Designing a nanobody against a Hydrogenophaga DUF4189 protein

The target, a DUF4189 domain-containing protein from Hydrogenophaga (possibly a single domain of it): MLNSLKNWLLVVSSGLLLTACGGGSDDPTPHGAIALNATQPAALIVTNFISQETANAAAVTRCGGEGCVVVFEFSGKGSCGALATGGGSALVWGVSGGATQAEAEAGALAQCQAKGGRNCSIPSAIPGKCM

The starting nanobody: QVKLEESGGGSVQAGGSLRLSCAASGHTSSVRVAGWFRQVPGKEREGVARIFTSSGSTWYADSVRDRFTISQDNAKNTVYLQMNSLKLEDTAIYYCTLLAKPPGGGGRFDYVWGQGTQVTVSS

Structure prediction before any mutation:
């Protein structure tokens, strides 16, 4: 009886953690966000949050220091987001969605270039992400 | 479109104070961040202060921390920069900026810029 209760509690804890992160066929629409710091070299992409508000909050928090802002929101199963950065007198960035990582990255590069970014690239530490 | 109107710039002696205002009009519901950048002619623009409109959280450049205060009045769609203990090196064109999602932007946020207001600090 005690061993059965302990096993039940462990299963419930594991199940709650898995369902809190999303997943499965009936899960809500996944959300992602891209945050960057306008004054320091910090950026990241987050995915698979249950709401846009929680994706945005996580993106800012994990971006770290003061000055982090969300610059792209994306949602839906199979959606991708990407960030390109370029140099110049100030930080220039491009962001894009897409149905594949390659599509999102190409769109992000194109936007960075269209905004006047020099040497626009996908940061190697921050590849495009899909849900 | 979002439109910005800056005011409150001018000339002041070192140690003095100025208050900049930035009034936003148009489609302001997507604004996530408001702030100021400044530019000395011939130099790069630099960020001065930002406020996250929903939380009220703020950020300041190290060069202005404890001297400048950013605030907002959401009922008026207006952001203020109180500049105290002004120094000669604070002389610049100050630009109000909003980070907002333009109509049809597809999840993208970008800066909307004001025309700039001159701040001149003299000895």
């Amino acid at each position: 009886m005690l061993n059965s209760l302990k096993n039940w509690l462990l299963v419930v804890s594991s199940g709650l953690l898995l369902t809190a992160c999303g997943g499965g066929s009936d899960d809500p629409t996944p959300h992602g966000a891209i945050a960057l710091n306008a004054t320091q070299p910090a950026a990241l992409i987050v995915t698979n949050f249950i709401s846009q508000e929680t994706a945005n909050a996580a993106a800012v928090t994990r971006c770290g220091g003061e000055g982090c802002v969300v610059v792209f929101e994306f949602s839906g199963k199979g959606s991708c987001g990407a960030l390109a950065t370029g140099g110049g007198s100030a930080l220039v960035w491009g962001v894009s969605g897409g149905a594949t990582q390659a599509e999102a990255e190409a769109g992000a590069l194109a936007q960075c270039q269209a905004k006047g970014g020099r040497n626009c690239s996908i940061p190697s530490a921050i590849p495009g992400k899909c849900m | 479109q979002v439109k910005l109107e800056e005011s409150g710039g001018g000339s002041v002696q070192a140690g003095g104070s100025l208050r900049l205002s930035c009034a936003a009009s148009g489609h302001t519901s997507s604004v996530r961040v408001a702030g100021w950048f400044r530019q000395v002619p011939g130099k790069e623009r630099e960020g001065v202060a930002r406020i996250f409109t929903s939380s009220g959280s703020t950020w300041y450049a190290d060069s202005v921390r404890d001297r400048f205060t950013i605030s907002q009045d959401n009922a008026k769609n207006t952001v203020y920069l109180q500049m105290n203990s002004l120094k000669l090196e604070d002389t610049a064109i100050y630009y109000c900026t909003l980070l907002a999602k333009p109509p049809g932007g597809g999840g993208r946020f970008d800066y909307v810029w004001g025309q700039g207001t001159q701040v001149t600090v003299s000895s």

The site centers on a target strand running through Val69, Val70, Val71, Phe72 and Glu73. Around it lie Trp93 and Val95, also in strand structure, the helical residues Gln111 and Lys115, and loop residues including Thr39, Glu66 and Gly67. The nanobody's CDR3 loop pairs with the central strand through backbone hydrogen bonds, while CDR1 and CDR2 add side-chain contacts.

Nothing here is measured experimentally; all structures and binding effects are computational predictions. Numbering is sequential along each chain and follows no antibody scheme. Each variant alters the nanobody, starting from the best design so far, called the baseline.

1. Do arginine in place of Gly107 and valine in place of Arg108, both in CDR3, compromise binding relative to the baseline? Yes, predicted binding suffers badly. In the starting design, Gly107 forms a backbone hydrogen bond with target Glu73, while Arg108 lies against target Phe72 and Val95 and hydrogen-bonds to Ser96 and the Val95 backbone. Valine's side chain cannot make such bonds, a plausible cost, but the variant has no reliable bound structure to inspect. The baseline stays, as it does whenever a variant falls short.

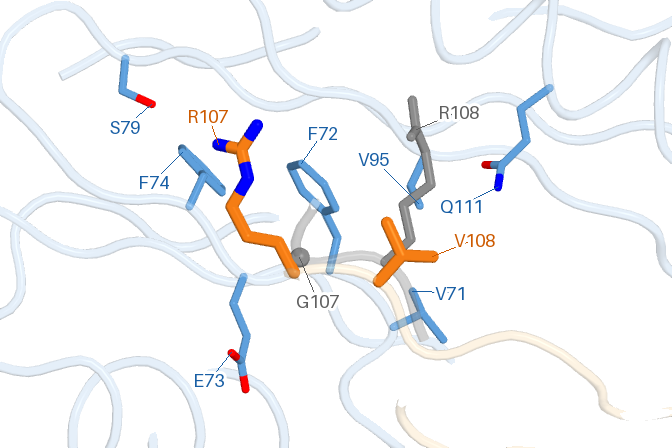
Arginine at 107 and valine at 108 near target Phe72, Glu73 and Val95, with old side chains gray, new ones orange and target residues blue. Throughout, dashed lines are the polar contacts of just the one model drawn; only those that persist from model to model count as bonds in the text.

2. With asparagine in place of Arg50 in CDR2 and phenylalanine in place of Tyr111 in CDR3, is binding tightened or loosened? Loosened, by the look of the prediction. Arg50 only grazes target Ala38 and Thr39, and asparagine is equally marginal beside target Gly67 and Val69. Phenylalanine keeps tyrosine's contact with target Trp93, so the contacts offer no clear explanation.

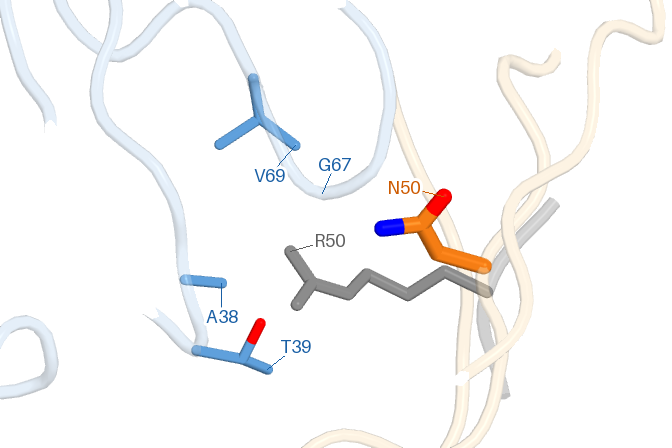
Asparagine in place of Arg50, with target Ala38, Thr39, Gly67 and Val69.

3. Does glutamate in place of both Arg108 and Asp110 in CDR3 leave binding intact? No, it severely impairs predicted binding, and no dependable complex emerges. Asp110 forms a salt bridge with target Lys115 in the baseline, and glutamate keeps that charge on a longer arm. At 108 the charge is reversed, which seems the harsher change, although either could contribute.

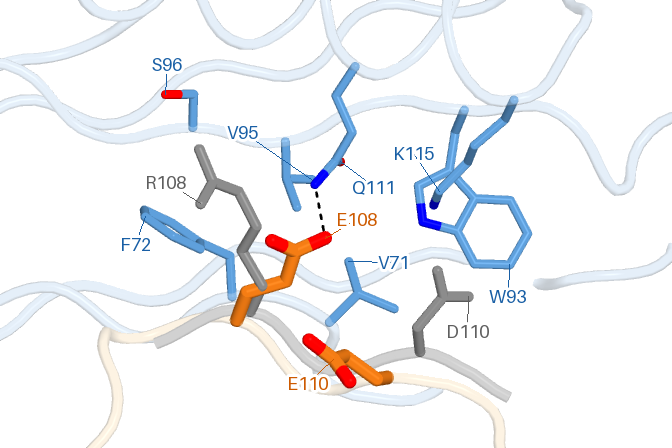
Glutamates at 108 and 110, with target Phe72, Val95 and Lys115.

4. Does isoleucine in place of both Thr28 in CDR1 and Phe52 in CDR2 compromise binding? No, it is a predicted improvement, and both changes enter the baseline. Position 28 has no lasting target contact before or after. Phe52 rests on target Val69, whereas Ile52 meets Gly67 as well. A compact, branched side chain may fit better where the loop joins the strand, though the two changes are not separated.

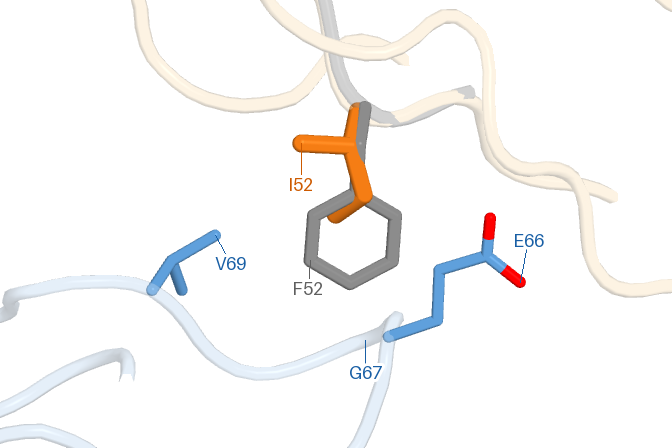
Isoleucine in place of Phe52 near target Glu66, Gly67 and Val69, with the old binder overlaid on the new pose.

5. With leucine in place of both Ile52 and Gly107, is binding tightened or loosened? Loosened, according to the prediction. The nanobody shifts: Leu52 meets target Thr39, Glu66 and Gly67 but leaves Val69, and position 107 loses its backbone bond to target Glu73. Binder Val33 moves from target Val69 to Ala38, Trp59 leaves target Thr39, and Lys101 loses its salt bridge to target Glu73. New contacts from binder Arg32 to target Glu66 and Val69 apparently fail to compensate.

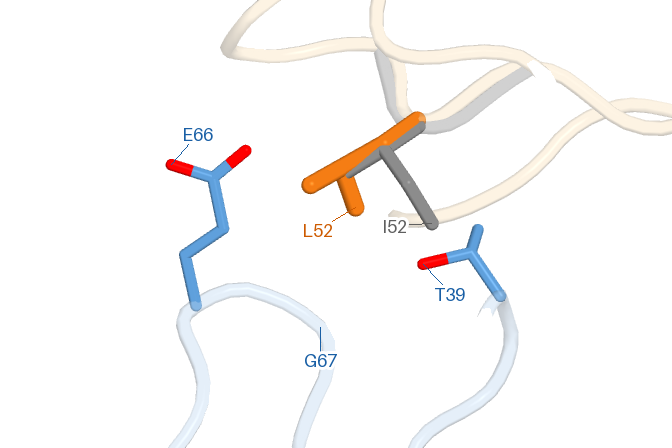
Leucine in place of Ile52 near target Thr39, Glu66 and Gly67, with the old binder overlaid on the new pose.

6. Do valine in place of Ser57 in CDR2 and threonine in place of Gly107 leave binding intact? No, they impair computed binding. Val57 settles against target Glu66, which serine only brushes. Thr107 keeps the backbone bond and adds contact with target Phe72, while binder Arg32 reaches target Val69. These gains do not explain the decline; perhaps the loop needs glycine's backbone freedom.

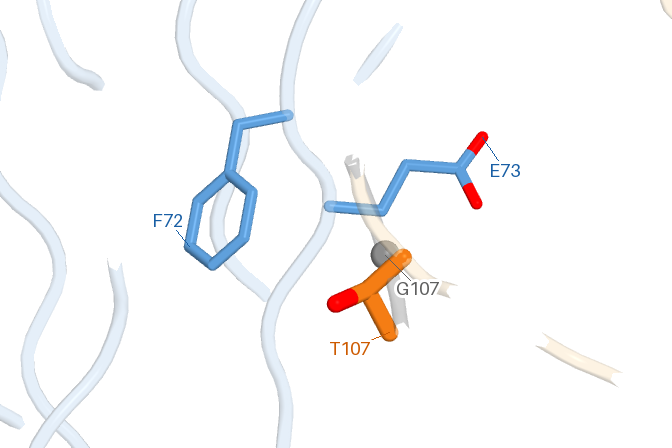
Threonine in place of Gly107, beside target Phe72 and Glu73.

7. Do asparagine in place of Ser57 and isoleucine in place of Leu99 in CDR3 compromise binding? Yes, they are predicted to weaken it. Asn57 gains a hydrogen bond to target Glu66, but Ile99 loses leucine's contacts with target Val69 and Trp93. Binder Arg108 also trades contact with target Gln111 for a bond to Ser96. Isoleucine branches nearer the backbone and may fill this hydrophobic patch poorly.

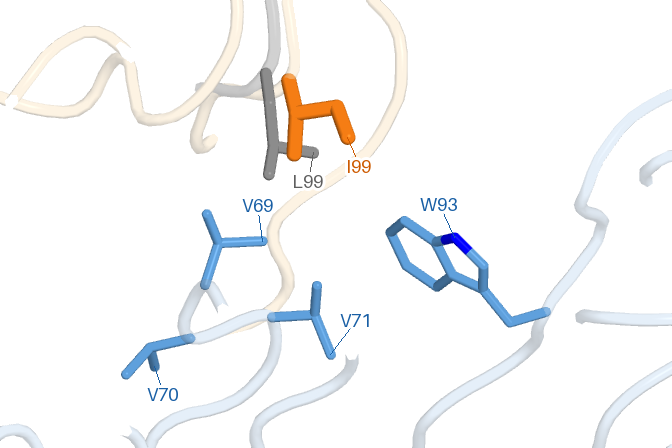
Isoleucine in place of Leu99, with target Val69, Val71 and Trp93.

8. With arginine in place of Gly107 and serine in place of Arg108, is binding tightened or loosened? Loosened, as modelled. Arg107 preserves the backbone bond and lies against target Phe72 and Glu73. Ser108 still touches target Phe72 but no longer reaches Val95 or Gln111, suggesting that an arginine next door cannot replace the long side chain at 108.

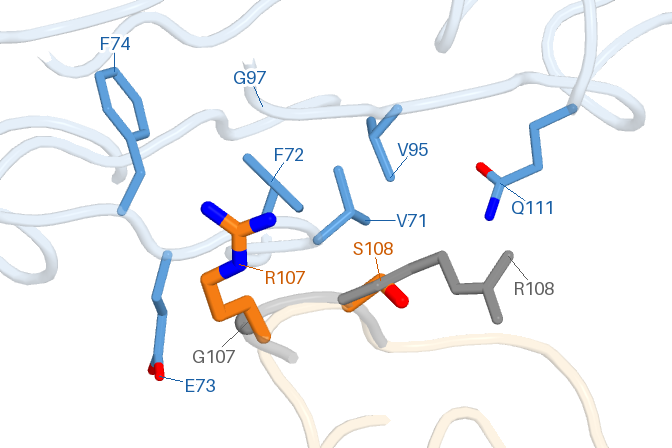
Arginine at 107 and serine at 108, with target Phe72, Glu73, Val95 and Gln111.

9. Do lysine in place of Arg32 in CDR1 and valine in place of Arg108 leave binding intact? No, predicted binding falls sharply, and the nanobody cannot be placed reliably. In the baseline, Arg32 forms a salt bridge with target Glu73, and Arg108 spans target Phe72, Val95 and Gln111. Valine is probably too short for that span, though lysine may share the blame.

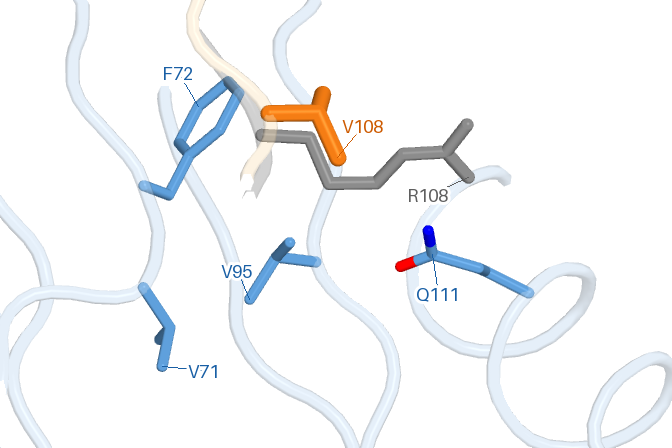
Valine in place of Arg108, with target Phe72, Val95 and Gln111.

10. Do lysine in place of Arg108 and leucine in place of Phe109 in CDR3 compromise binding? Yes, the computed loss is large, with no trustworthy bound arrangement. Baseline Phe109 lies across target Val70, Val71 and Glu73 and pairs with the Val71 backbone. The changes preserve charge and hydrophobicity but remove two flat groups, the guanidinium and the aromatic ring, so shape may matter here.

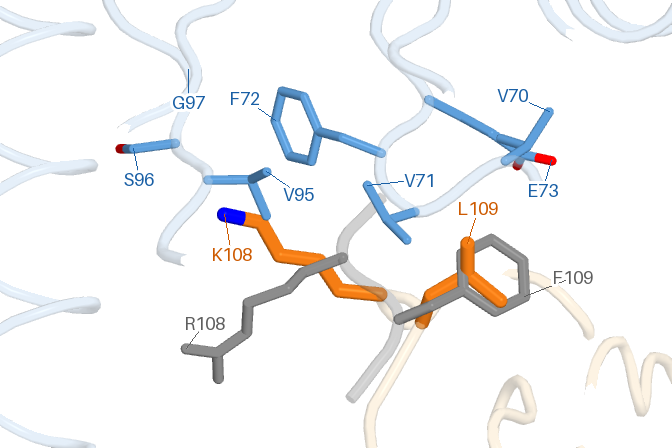
Lysine at 108 and leucine at 109, overlaid on the earlier pose near target Val70, Val71, Phe72 and Glu73.

11. With leucine in place of Ile52 and serine in place of Gly107, is binding tightened or loosened? The prediction points to loosening. Ser107 retains the backbone pairing with target Glu73, adds another hydrogen bond there and touches target Phe72. Leu52, however, only skims target Gly67 and Val69. Poorer packing at 52, lost flexibility at 107, or both could outweigh the gains.

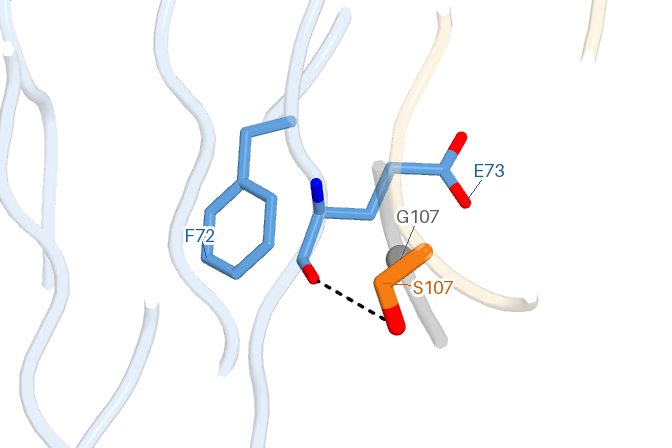
Serine in place of Gly107, beside target Phe72 and Glu73.

12. Do aspartate in place of Lys101 and leucine in place of Tyr111, both in CDR3, leave binding intact? No, they are expected to impair it greatly, and the bound structure is uncertain. Aspartate puts a negative charge where lysine pairs with target Glu73, and leucine removes the ring resting on target Trp93. Repulsion and lost aromatic packing are both plausible causes.

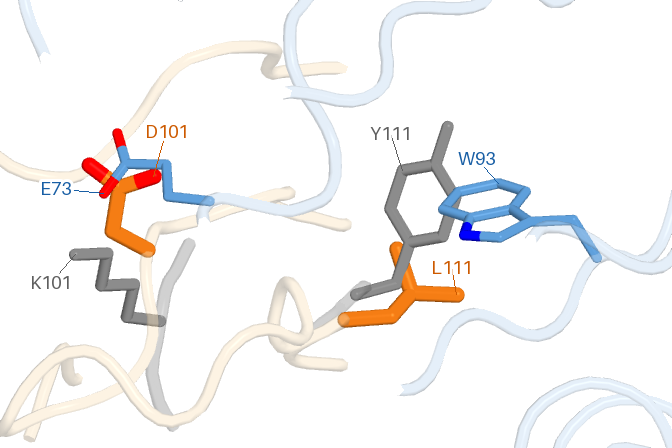
Aspartate at 101 and leucine at 111, overlaid on the earlier pose near target Glu73 and Trp93.

13. Do isoleucine in place of Val33 in CDR1 and glutamate in place of Arg108 compromise binding? Yes, modelled binding weakens. Position 33 stays on target Val69, now joined by binder Arg32. Glu108, like serine earlier, keeps target Phe72 but gives up Val95 and Gln111, the likelier source of the loss.

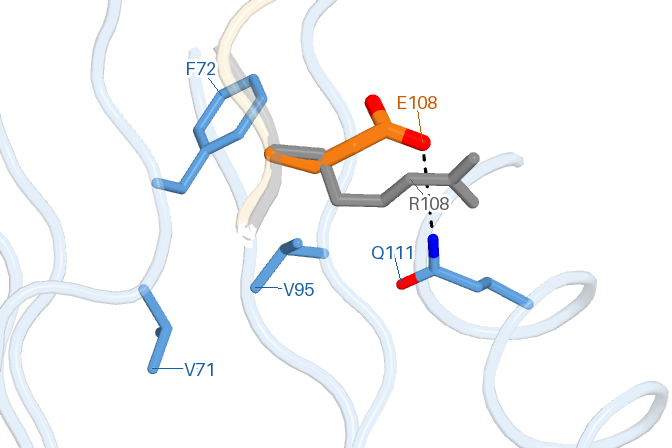
Glutamate in place of Arg108, with target Phe72, Val95 and Gln111.

14. With phenylalanine in place of Ile52 and serine in place of Gly104 in CDR3, is binding tightened or loosened? Loosened, going by the computation. Phenylalanine here touches target Gly67 and Val69 just as isoleucine does, and neither residue at 104 holds a target contact. The contacts leave the result unexplained, although it agrees with variant 4 in suggesting a preference for isoleucine at 52.

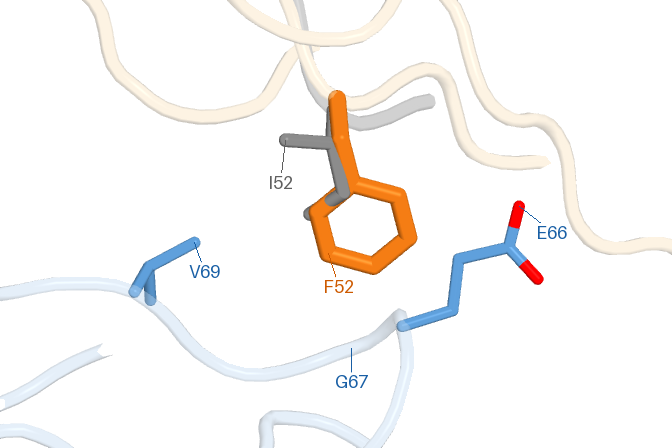
Phenylalanine in place of Ile52, with target Glu66, Gly67 and Val69.

15. Do isoleucine in place of Ser55 in CDR2 and aspartate in place of Leu99 leave binding intact? No, predicted binding is far poorer, with no convincing complex. Ser55 has no regular partner on the target, whereas Leu99 sits against target Val69 and Trp93. Burying a charge against those nonpolar side chains is probably costly.

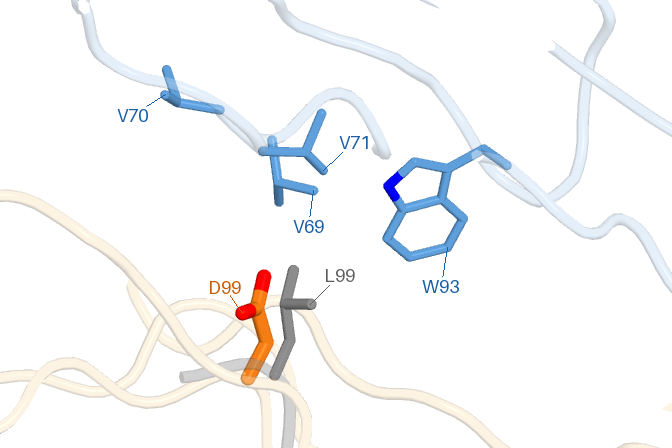
Aspartate in place of Leu99, overlaid on the earlier pose near target Val69, Val71 and Trp93.

16. Do valine in place of Ser55 and proline in place of Arg108 compromise binding? Yes, heavily in the prediction, which leaves the nanobody's placement unresolved. Ser55 has no steady contact to lose. Proline lacks arginine's reach across target Phe72, Val95 and Gln111, and its rigid ring may distort the backbone pairing on either side.

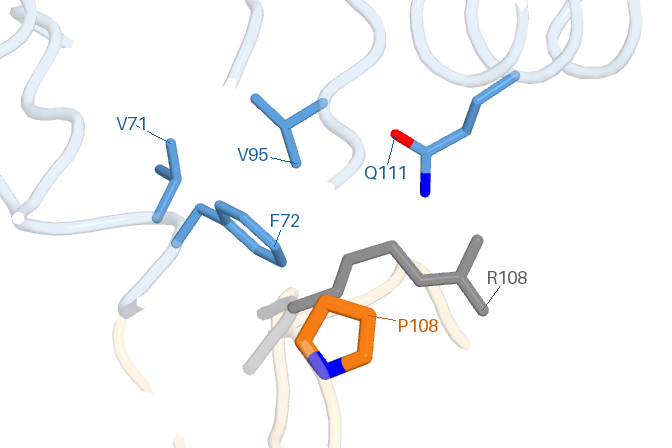
Proline in place of Arg108, with target Val71, Phe72, Val95 and Gln111.

17. With lysine in place of Arg32 and leucine in place of Ile52, is binding tightened or loosened? Loosened, the model suggests. Despite its positive charge, Lys32 does not keep the salt bridge to target Glu73. Leu52 leaves target Gly67 and scarcely reaches Val69, while binder Leu99 loses target Trp93. Even conservative changes seem able to upset this fit.

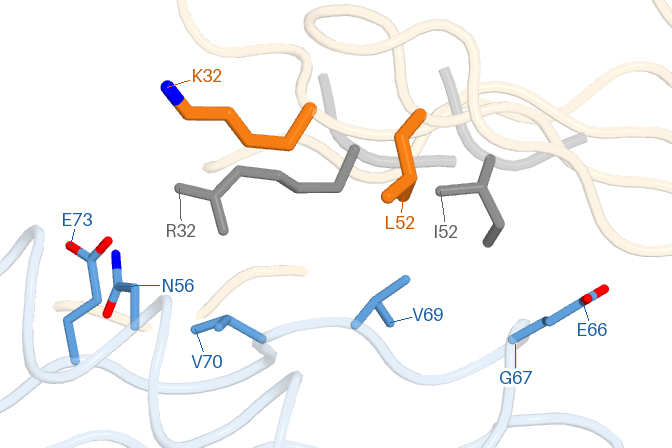
Lysine at 32 and leucine at 52, with target Gly67, Val69 and Glu73.

18. Do leucine in place of Val33 and valine in place of Pro102 in CDR3 leave binding intact? Yes, and they greatly improve predicted binding, so both join the baseline. Leu33 remains on target Val69, and position 102 has no lasting target contact in either form. Binder Arg32 gains a hydrogen bond to the backbone of target Val70, and Leu99 gains target Val71, while Phe109 loses target Val70. The larger leucine, the release of proline's constraint, or both may help neighboring residues settle onto the strand.

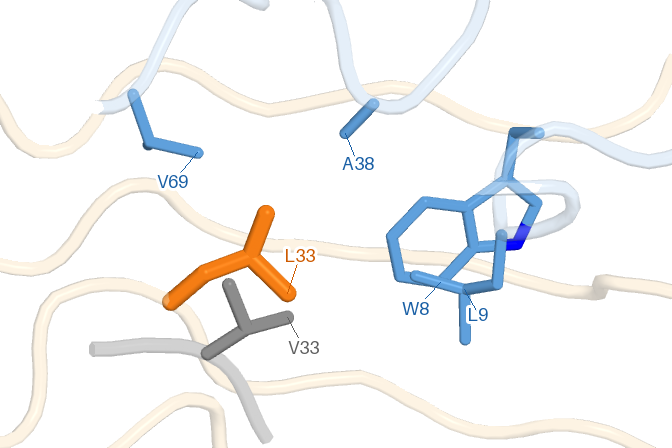
Leucine in place of Val33, with target Trp8, Leu9, Ala38 and Val69.

The best design is variant 18, which carries Ile28, Leu33, Ile52 and Val102. Its interface is confidently modelled, and its predicted binding is far better than the starting nanobody's.

Its sequence: QVKLEESGGGSVQAGGSLRLSCAASGHISSVRLAGWFRQVPGKEREGVARIITSSGSTWYADSVRDRFTISQDNAKNTVYLQMNSLKLEDTAIYYCTLLAKVPGGGGRFDYVWGQGTQVTVSS

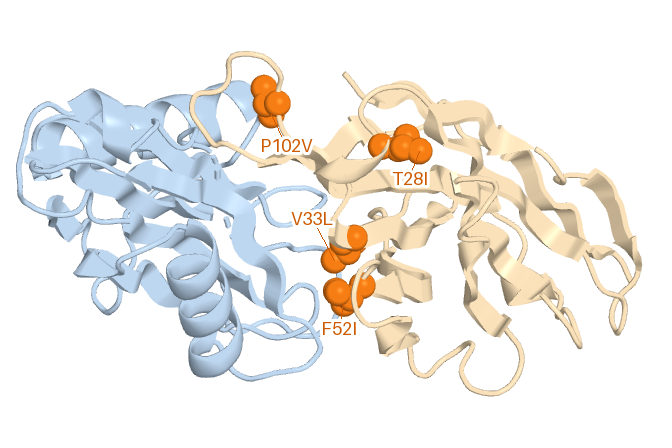
The whole final complex, with the target pale blue, the binder pale orange and side chains that differ from the start as orange spheres.

The predictions favor a binder that pairs with the target's central strand and covers the hydrophobic surface around it. Binder Gly107 and Phe109 supply backbone bonds to target Glu73 and Val71. Between them, the long side chain of Arg108 spans target Phe72, Val95 and Gln111. Aliphatic side chains at binder positions 33, 52 and 99 gather on target Val69, with leucine, isoleucine and leucine the favored combination, and the aromatic Tyr111 joins Leu99 on target Trp93. Binder Arg32 and Asp110 provide opposite charges for target Glu73 and Lys115, while binder Trp59 and Glu44 rest on target Thr39 and Ser89. Ile28 and Val102 make no steady contact, and their separate contributions are unknown.

The predictions argue against replacing Gly107 or Arg108, placing acidic residues at 99 or 101, or assuming that similar side chains are interchangeable, as with lysine at 32, leucine at 52 and isoleucine at 99. Because every change comes paired with another, these preferences are inferences, firmest where they recur. Overall, the predictions favor preserving the strand pairing and a close hydrophobic fit over adding contacts at the rim.